Q: A glutamate flanked by arginines marks the site on this target, an HTH arsR-type domain-containing protein from unclassified Devosia, possibly just one domain of it.

Target sequence: MLPSDQFAALADETRCALIDLLRERPRAVHELAAAFAISRPAISRHLRVLKEAGLIGEERDGRENVYSLKRHRLRQLSTWLEQFGPARKVTEKPPEEAQAEFDL

Starting antibody Fv: VH: EVQLQQSGAEIVRSGASVKLSCAASGFSLKNGYVHWVKQRPEQGLEWIGWIFPIYKVTAYAPKFQGKATMTADTSSNTAYLQLSRLTSEDTAVYFCNGLQYVSDYEILNYWGQGTTLTVSS VL: DVLMTQTPLSLPVSLGDQASISCRSSQSLLGSNGNNYLEWYLQKPGQSPKLLIYKGKNRLSGVPDRFSGSGSGTDFTLKISRVEAEDLGVYYCFQSGTLDRTFGGGTKLEIK

This is the structural model for those sequences.
Amino acid sequence: MLPSDQFAALADETRCALIDLLRERPRAVHELAAAFAISRPAISRHLRVLKEAGLIGEERDGRENVYSLKRHRLRQLSTWLEQFGPARKVTEKPPEEAQAEFDL
Amino acid sequence: EVQLQQSGAEIVRSGASVKLSCAASGFSLKNGYVHWVKQRPEQGLEWIGWIFPIYKVTAYAPKFQGKATMTADTSSNTAYLQLSRLTSEDTAVYFCNGLQYVSDYEILNYWGQGTTLTVSS
Amino acid sequence: DVLMTQTPLSLPVSLGDQASISCRSSQSLLGSNGNNYLEWYLQKPGQSPKLLIYKGKNRLSGVPDRFSGSGSGTDFTLKISRVEAEDLGVYYCFQSGTLDRTFGGGTKLEIK
């Protein structure tokens, strides 16, 4: 139930591409739109879907909004998927300070 | 065993077009960036653009808008650079470069061997 | 659009010397996340470029620790603490802060 909104937001090729571009670094909408053949308003609508699903954040940087991944939220989806895979050894520990490494 | 293999040297007439290729082995191109870089004889490196093959999104340097067209075929694991309306200024070595993020902490950056293009009058 | 200026254009050294190469960008390469989006490449004669440093200061796996990157914003430096023969070639800085990347003009490291 909890991951269904996030999976719905990711079930789109344009939104997956936006996620991968934001993986490299935070970017403004005008930068993101420049990489796609579709209109800037269409890109803005895709970004809104991702933001409303909690997968990206928006911050003002001067006169423009900059988007960034919420990597911990994507990690939550990965953790949910792992329940269906091979069992992990009990000696493995999750990273405690991984938040600082998400911005590549 | 990871490599990018570029197509062989080309000699092409002024005014024609050429399509250079960059084939990956040992990894899939589709999940990262493929950059193209130009180097004229005795000159520095010029960035042409990148393509993200699975999404077919691109960025080009302004100088190469209209000159260069990047494409990719994910089924053959090959990226392409097409150059149009060739002039002597296009005589150069052209490199492809694969960049992929393996994890939050690790990147892979592989270069092809370069393709020499000579534009004859 | 981002102009990258490298100095010097040529840097003659003796083996064992320290070398220092400067790169300046026309706009800040510092992202809102605190990372500097600048890379350093080495191109040896007849070879493809090789990545040495990413995000201003991080050595790629396998790059010797005599290479160090520093700087922030618009001014960046690559230092080689003890130049070896294998270090000779042309060094390029490269900005990855915008979608349309830019190389610097290059610095040739060569023997006196």

How should I read the mutants?

A: Every structure and binding outcome here is computed, and none is measured. H: and L: mark the antibody's heavy and light chains, each numbered sequentially, and residues without a prefix are the target's. Each mutant is built on the best design so far and compared with it.

Q: What do H:Y33H, H:T58A, L:N35Y and L:Y37H together do to the interaction?

A: They are predicted to loosen it greatly, leaving no reliable bound structure. In the starting design, H:Y33 in CDR-H1 rests against L21 and E24, and L:Y37 in CDR-L1 against R25. H:T58 only grazes A34 and A35, as L:N35 does D103 and L104. Histidine's smaller ring may cover less of the target, but no single mutation can be blamed.

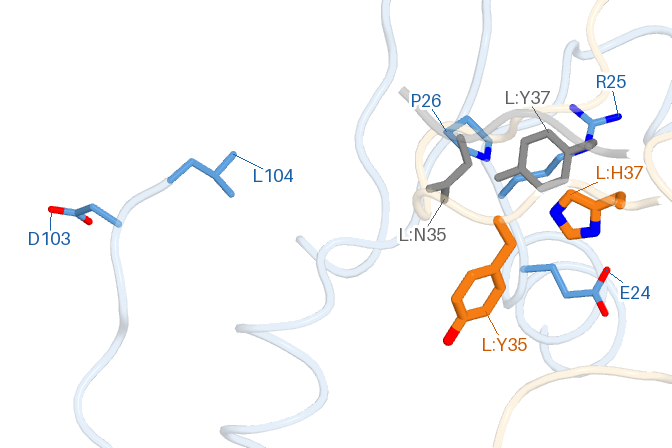
L:Y37H and L:N35Y near E24, R25, P26, D103 and L104, with old side chains gray, new ones orange and target residues blue. Throughout, dashed lines are the polar contacts of just the one model drawn; the text goes by what most predictions agree on, which may be fewer bonds.

Q: Is the H:W50L mutant a tighter or a looser binder?

A: Far looser, by prediction, and its placement becomes uncertain. H:W50 in CDR-H2 lies against L21. Leucine is also hydrophobic, so the broad indole ring probably matters, either for covering L21 or for supporting the neighbouring loops.

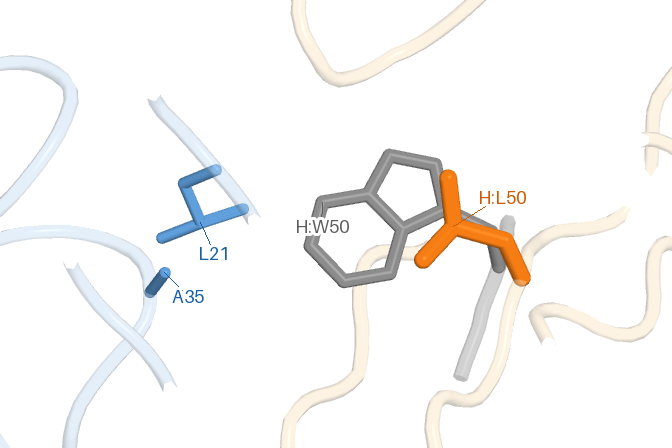
H:W50L beside L21 and A35.

Q: True or false: H:V57L makes the antibody a weaker binder.

A: False, it is predicted to become stronger, and the mutation is kept. Valine at this CDR-H2 position touches A35 and F36. Leucine keeps F36 and trades A35 for L21, so its extra reach seems to fill this hydrophobic patch better.

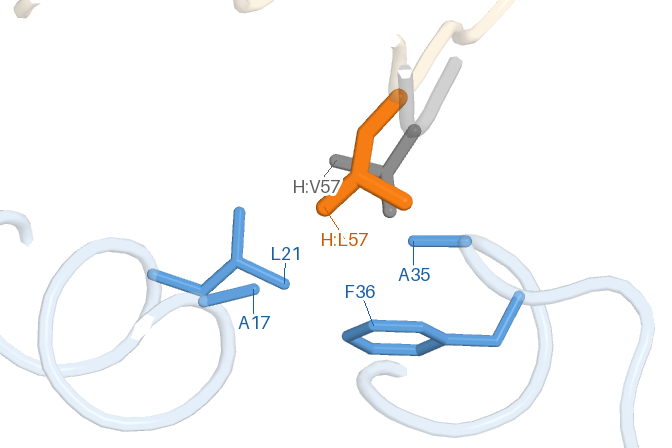
H:V57L among A17, L21, A35 and F36.

Q: Does the L:R101Y mutant lose or gain affinity?

A: It loses a great deal of predicted affinity, and no dependable complex emerges. L:R101 in CDR-L3 forms a salt bridge with E24, which neutral tyrosine cannot replace. That pairing apparently outweighs the cost of sitting near the positive R27.

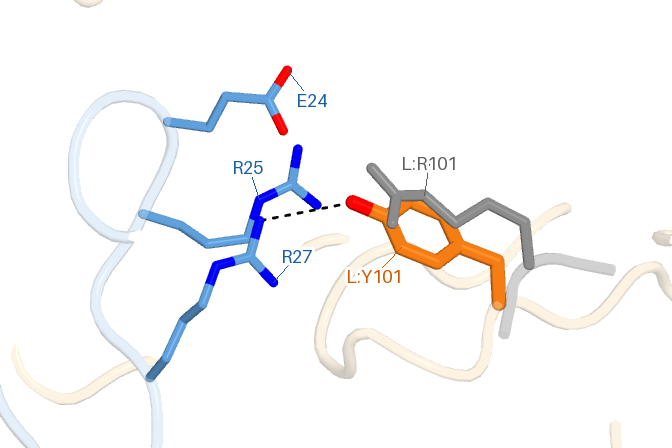
L:R101Y with E24, R25 and R27.

Q: Does H:D104K tend to improve or spoil binding?

A: It tends to spoil it in the predictions. H:D104 in CDR-H3 pairs with R71 in the starting design, but has no consistent partner in the best design so far. Lysine reaches E101, while H:L57 loses its contact with L21. A positive charge may be unwelcome near R71, though that is an inference.

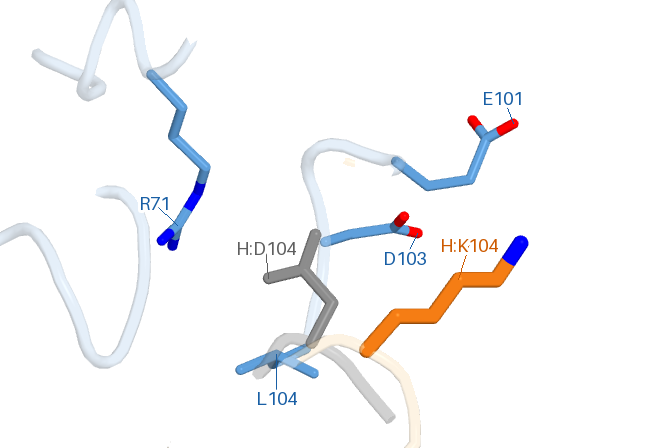
H:D104K near R71, E101, D103 and L104.

Q: Do H:Y33T, H:Y55E, H:Y101A and L:N33L render the antibody less effective at binding?

A: Yes, much less by prediction, with no trustworthy binding mode. Before the mutations, H:Y33 and H:Y101 in CDR-H3 both hydrogen-bond to E24, and the H:Y101 backbone bonds to R23. H:Y55 in CDR-H2 lies along C16, A17 and D20, bonding to D20 and the C16 backbone. L:N33 in CDR-L1 touches P26. The tyrosine rings all go at once, and glutamate may repel D20, so the causes cannot be separated.

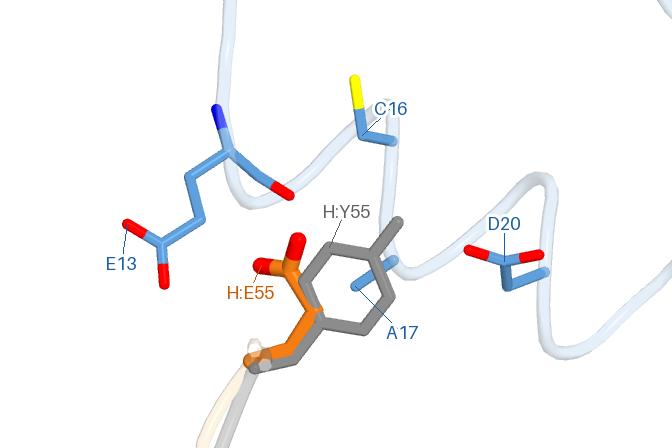
H:Y55E overlaid on the earlier design's pose, with E13, C16, A17 and D20.

Q: What do H:Y33R, H:Y101G, L:Y37R and L:S96L do to the interaction?

A: They loosen it sharply in the modelling, and the complex cannot be placed with confidence. The tyrosines in contact with L21, E24 and R25 are gone, and leucine replaces a CDR-L3 serine that brushes R25. Arginine at L:37 could repel R25, and glycine may make CDR-H3 floppier, but neither effect is isolated.

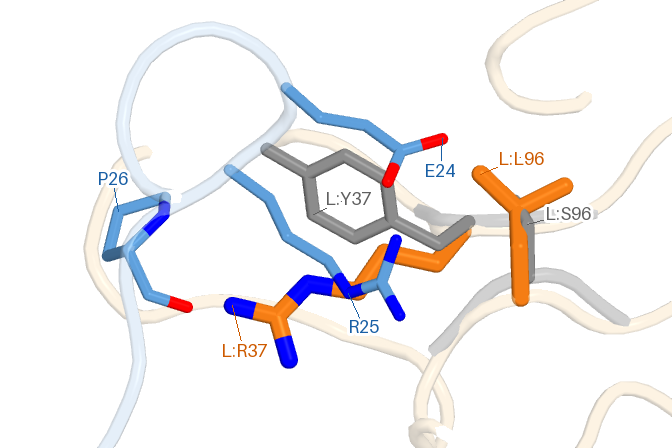
L:Y37R and L:S96L overlaid on the earlier design's pose, with E24, R25 and P26.

Q: Is the mutant with H:Y105N and L:N33D a tighter or a looser binder?

A: Tighter, as predicted, so both mutations carry forward. H:105 in CDR-H3 has no lasting target contact either way, and L:D33 touches P26 just as asparagine does. The antibody shifts on the target. A negative charge may suit this arginine-rich loop, but the contacts do not explain the gain or show which mutation brings it.

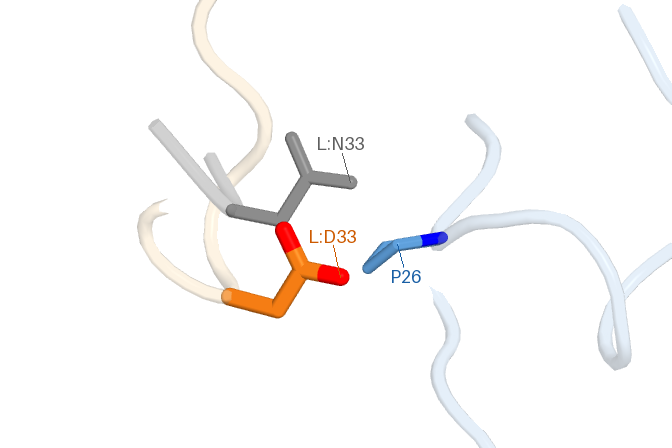
L:N33D next to P26.

Q: True or false: H:Y55K makes the antibody a weaker binder.

A: True, it is predicted to become far weaker, with no reliable docking position. Tyrosine lays its ring along the helix at C16, A17 and D20 and supplies hydrogen bonds there. Lysine could in principle pair with D20, so shape and hydrogen bonding seem to matter more here than opposite charge.

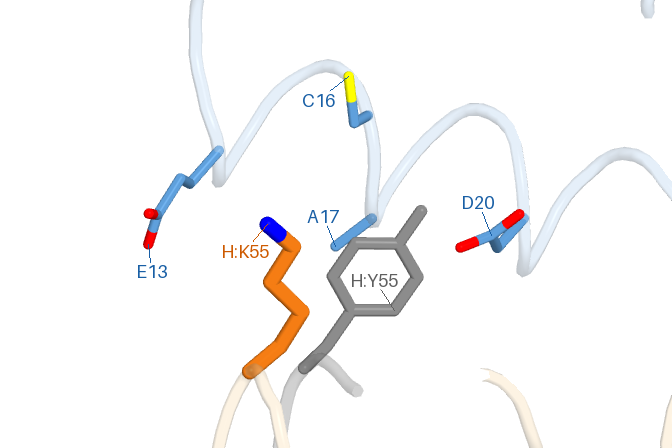
H:Y55K facing E13, C16, A17 and D20.

Q: Does the mutant with H:N31S and H:Y33R lose or gain affinity?

A: It loses predicted affinity. H:S31 in CDR-H1 skims R23, where asparagine has no regular contact. H:R33 makes a salt bridge with E24, but gives up tyrosine's contact with L21 and comes near the like charge of R27. H:Y101 also loses its backbone bond to R23 and its packing against E24. The new bridge appears not to repay those costs.

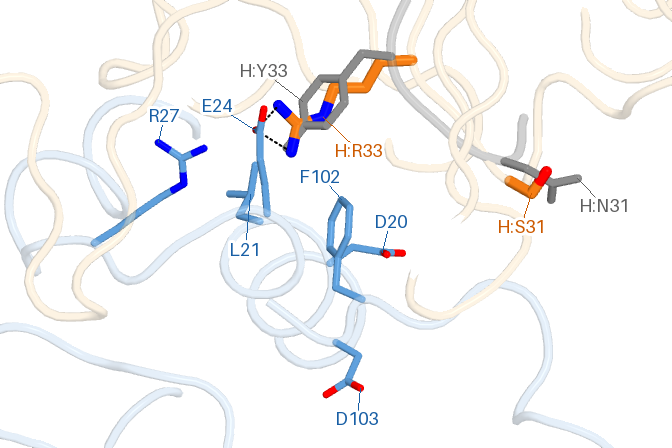
H:Y33R and H:N31S with D20, L21, E24, R27, F102 and D103.

Q: Does H:Y33R alone tend to improve or spoil binding?

A: It is predicted to spoil it badly. Arginine again bridges to E24 close to R27, the antibody shifts, and the backbone bond from H:Y101 to R23 is lost. Arginine is therefore enough to do the damage, and H:N31S may soften it in the previous mutant. A neutral ring seems to fit better between L21, E24 and R27.

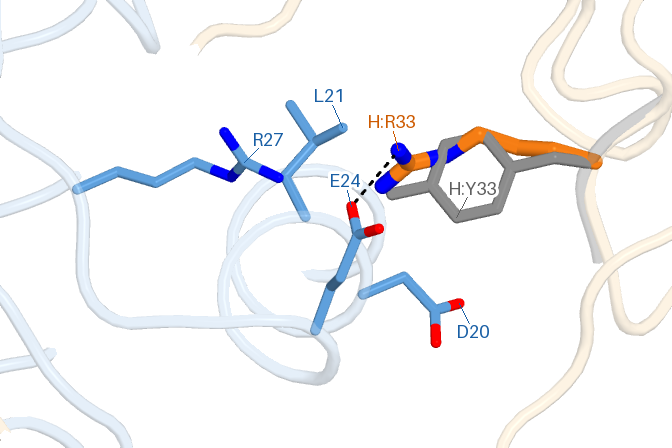
H:Y33R among D20, L21, E24 and R27.

Q: Does L:L99S render the antibody less effective at binding?

A: No, more effective by prediction, and it joins the best design so far. Leucine in CDR-L3 leans on R27 and E31, with a backbone hydrogen bond to E31. Serine keeps only the packing with E31. Elsewhere, H:Y33 gains a hydrogen bond to R27, L:Y37 reaches P26, and the L:S96 backbone bonds to R25. The smaller side chain plausibly lets this target loop settle against its other partners.

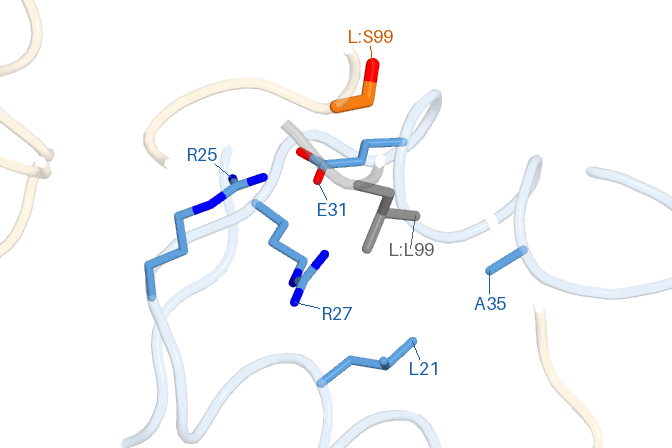
L:L99S with L21, R25, R27, E31 and A35.

Q: What do H:Y55D and L:S32D do to the interaction?

A: They are expected to loosen it severely, and no credible bound arrangement remains. Aspartate at H:55 removes the ring from the helix and puts a negative charge near D20. L:S32 in CDR-L1 lightly touches P26, E59, V66 and S68, so aspartate there could repel E59. The earlier H:Y55K result makes the lost tyrosine a likely cause, though either mutation may contribute.

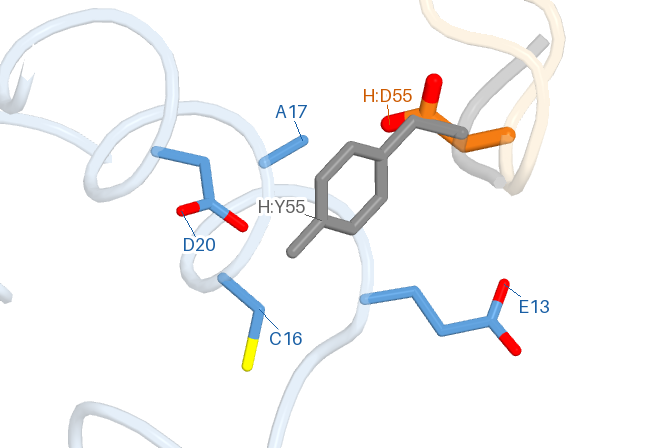
H:Y55D overlaid on the earlier design's pose, with E13, C16, A17 and D20.

Q: Is the H:D104E mutant a tighter or a looser binder?

A: Neither. Its predicted affinity about matches the best design so far, which stays unchanged. Aspartate at this stage forms a salt bridge with R75, while the longer glutamate rests against R71 instead. Either acid seems acceptable beside these arginines.

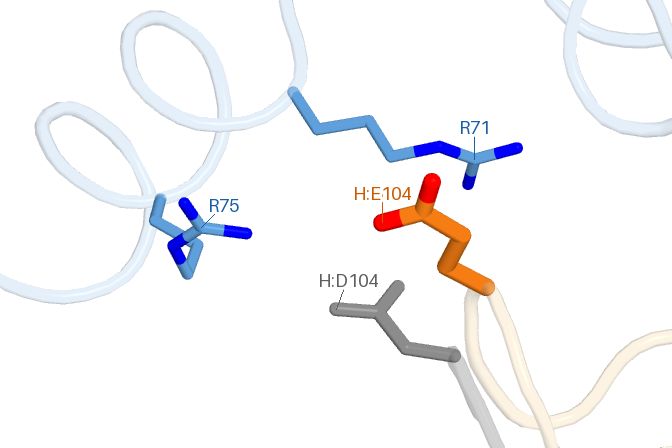
H:D104E near R71 and R75.

Q: True or false: H:Y33D with H:Y101N makes the antibody a weaker binder.

A: True, much weaker in the predictions. H:D33 keeps none of tyrosine's contacts with L21, E24 and R27. H:N101 retains its packing and backbone bond with R23 but loses E24, and H:L57 comes away from L21. Stripping partners from L21 and E24 probably explains the drop, though each mutation's share is unknown.

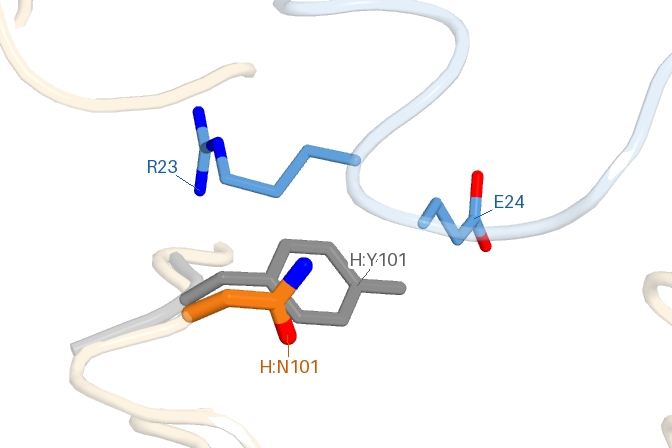
H:Y101N beside R23 and E24.

Q: Does the mutant with H:V102L, H:D104E, L:G31L and L:S32V lose or gain affinity?

A: It gains predicted affinity, and all these mutations are kept. In CDR-L1, L:L31 lies against R25 and P26, where glycine has no stable contact, and L:V32 turns serine's light touches into firmer contact with P26. In CDR-H3, H:L102 loses valine's slight contact with R23, and H:E104 again trades R75 for R71. H:D104E alone makes little difference, so nonpolar packing around P26 is a plausible source of the gain, but it is not isolated.

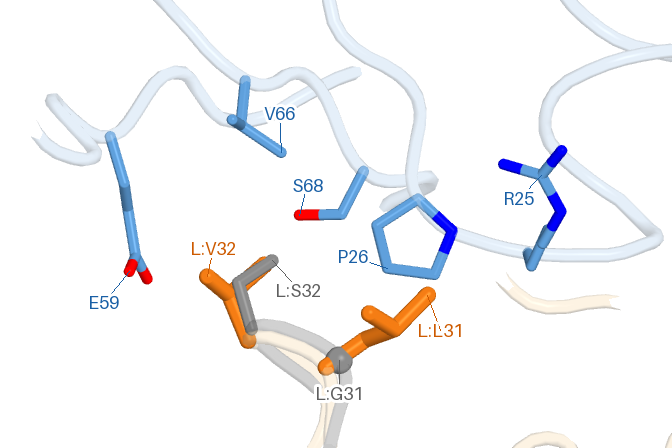
L:S32V and L:G31L with R25, P26, E59, V66 and S68.

Q: Which design is best overall?

A: That last mutant, which is predicted to bind far better than the start and has a confidently modelled interface. It carries H:V57L, H:V102L, H:D104E, H:Y105N, L:G31L, L:S32V, L:N33D and L:L99S.

Final sequence: VH: EVQLQQSGAEIVRSGASVKLSCAASGFSLKNGYVHWVKQRPEQGLEWIGWIFPIYKLTAYAPKFQGKATMTADTSSNTAYLQLSRLTSEDTAVYFCNGLQYLSENEILNYWGQGTTLTVSS VL: DVLMTQTPLSLPVSLGDQASISCRSSQSLLLVDGNNYLEWYLQKPGQSPKLLIYKGKNRLSGVPDRFSGSGSGTDFTLKISRVEAEDLGVYYCFQSGTSDRTFGGGTKLEIK

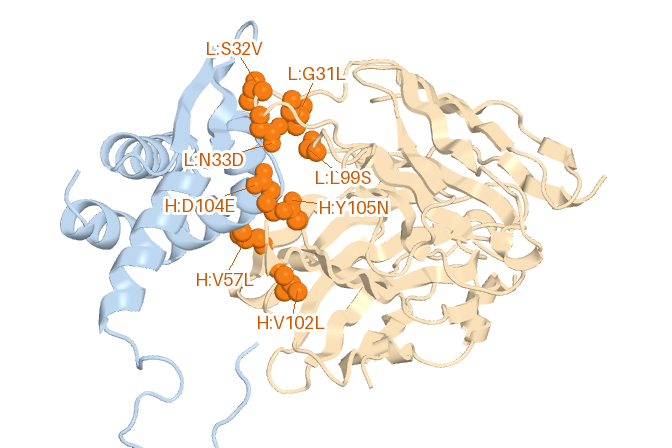
The whole final complex, with the target pale blue, the antibody pale orange and side chains that differ from the start as orange spheres.

Q: What does this target want from a binder?

A: The predictions favor aromatic cover along the helix from C16 to E24. That means tyrosines at H:33 and H:55, tryptophan at H:50 and probably tyrosine at H:101, which changes only alongside other positions. H:F52 also touches D20 but is untested. They favor leucine at H:57 to span L21 and F36, and arginine at L:101 to pair with E24.

At the loop from R25 to R27, they favor a small serine at L:99. Nonpolar residues at L:31 and L:32, aspartate at L:33 and tyrosine at L:37 also fit there, with less direct evidence. H:104 accepts either acid but fares worse with lysine.

Above all, the predictions argue against trading the interface's aromatic rings for smaller or charged side chains, even when an opposite charge on the target offers a salt bridge.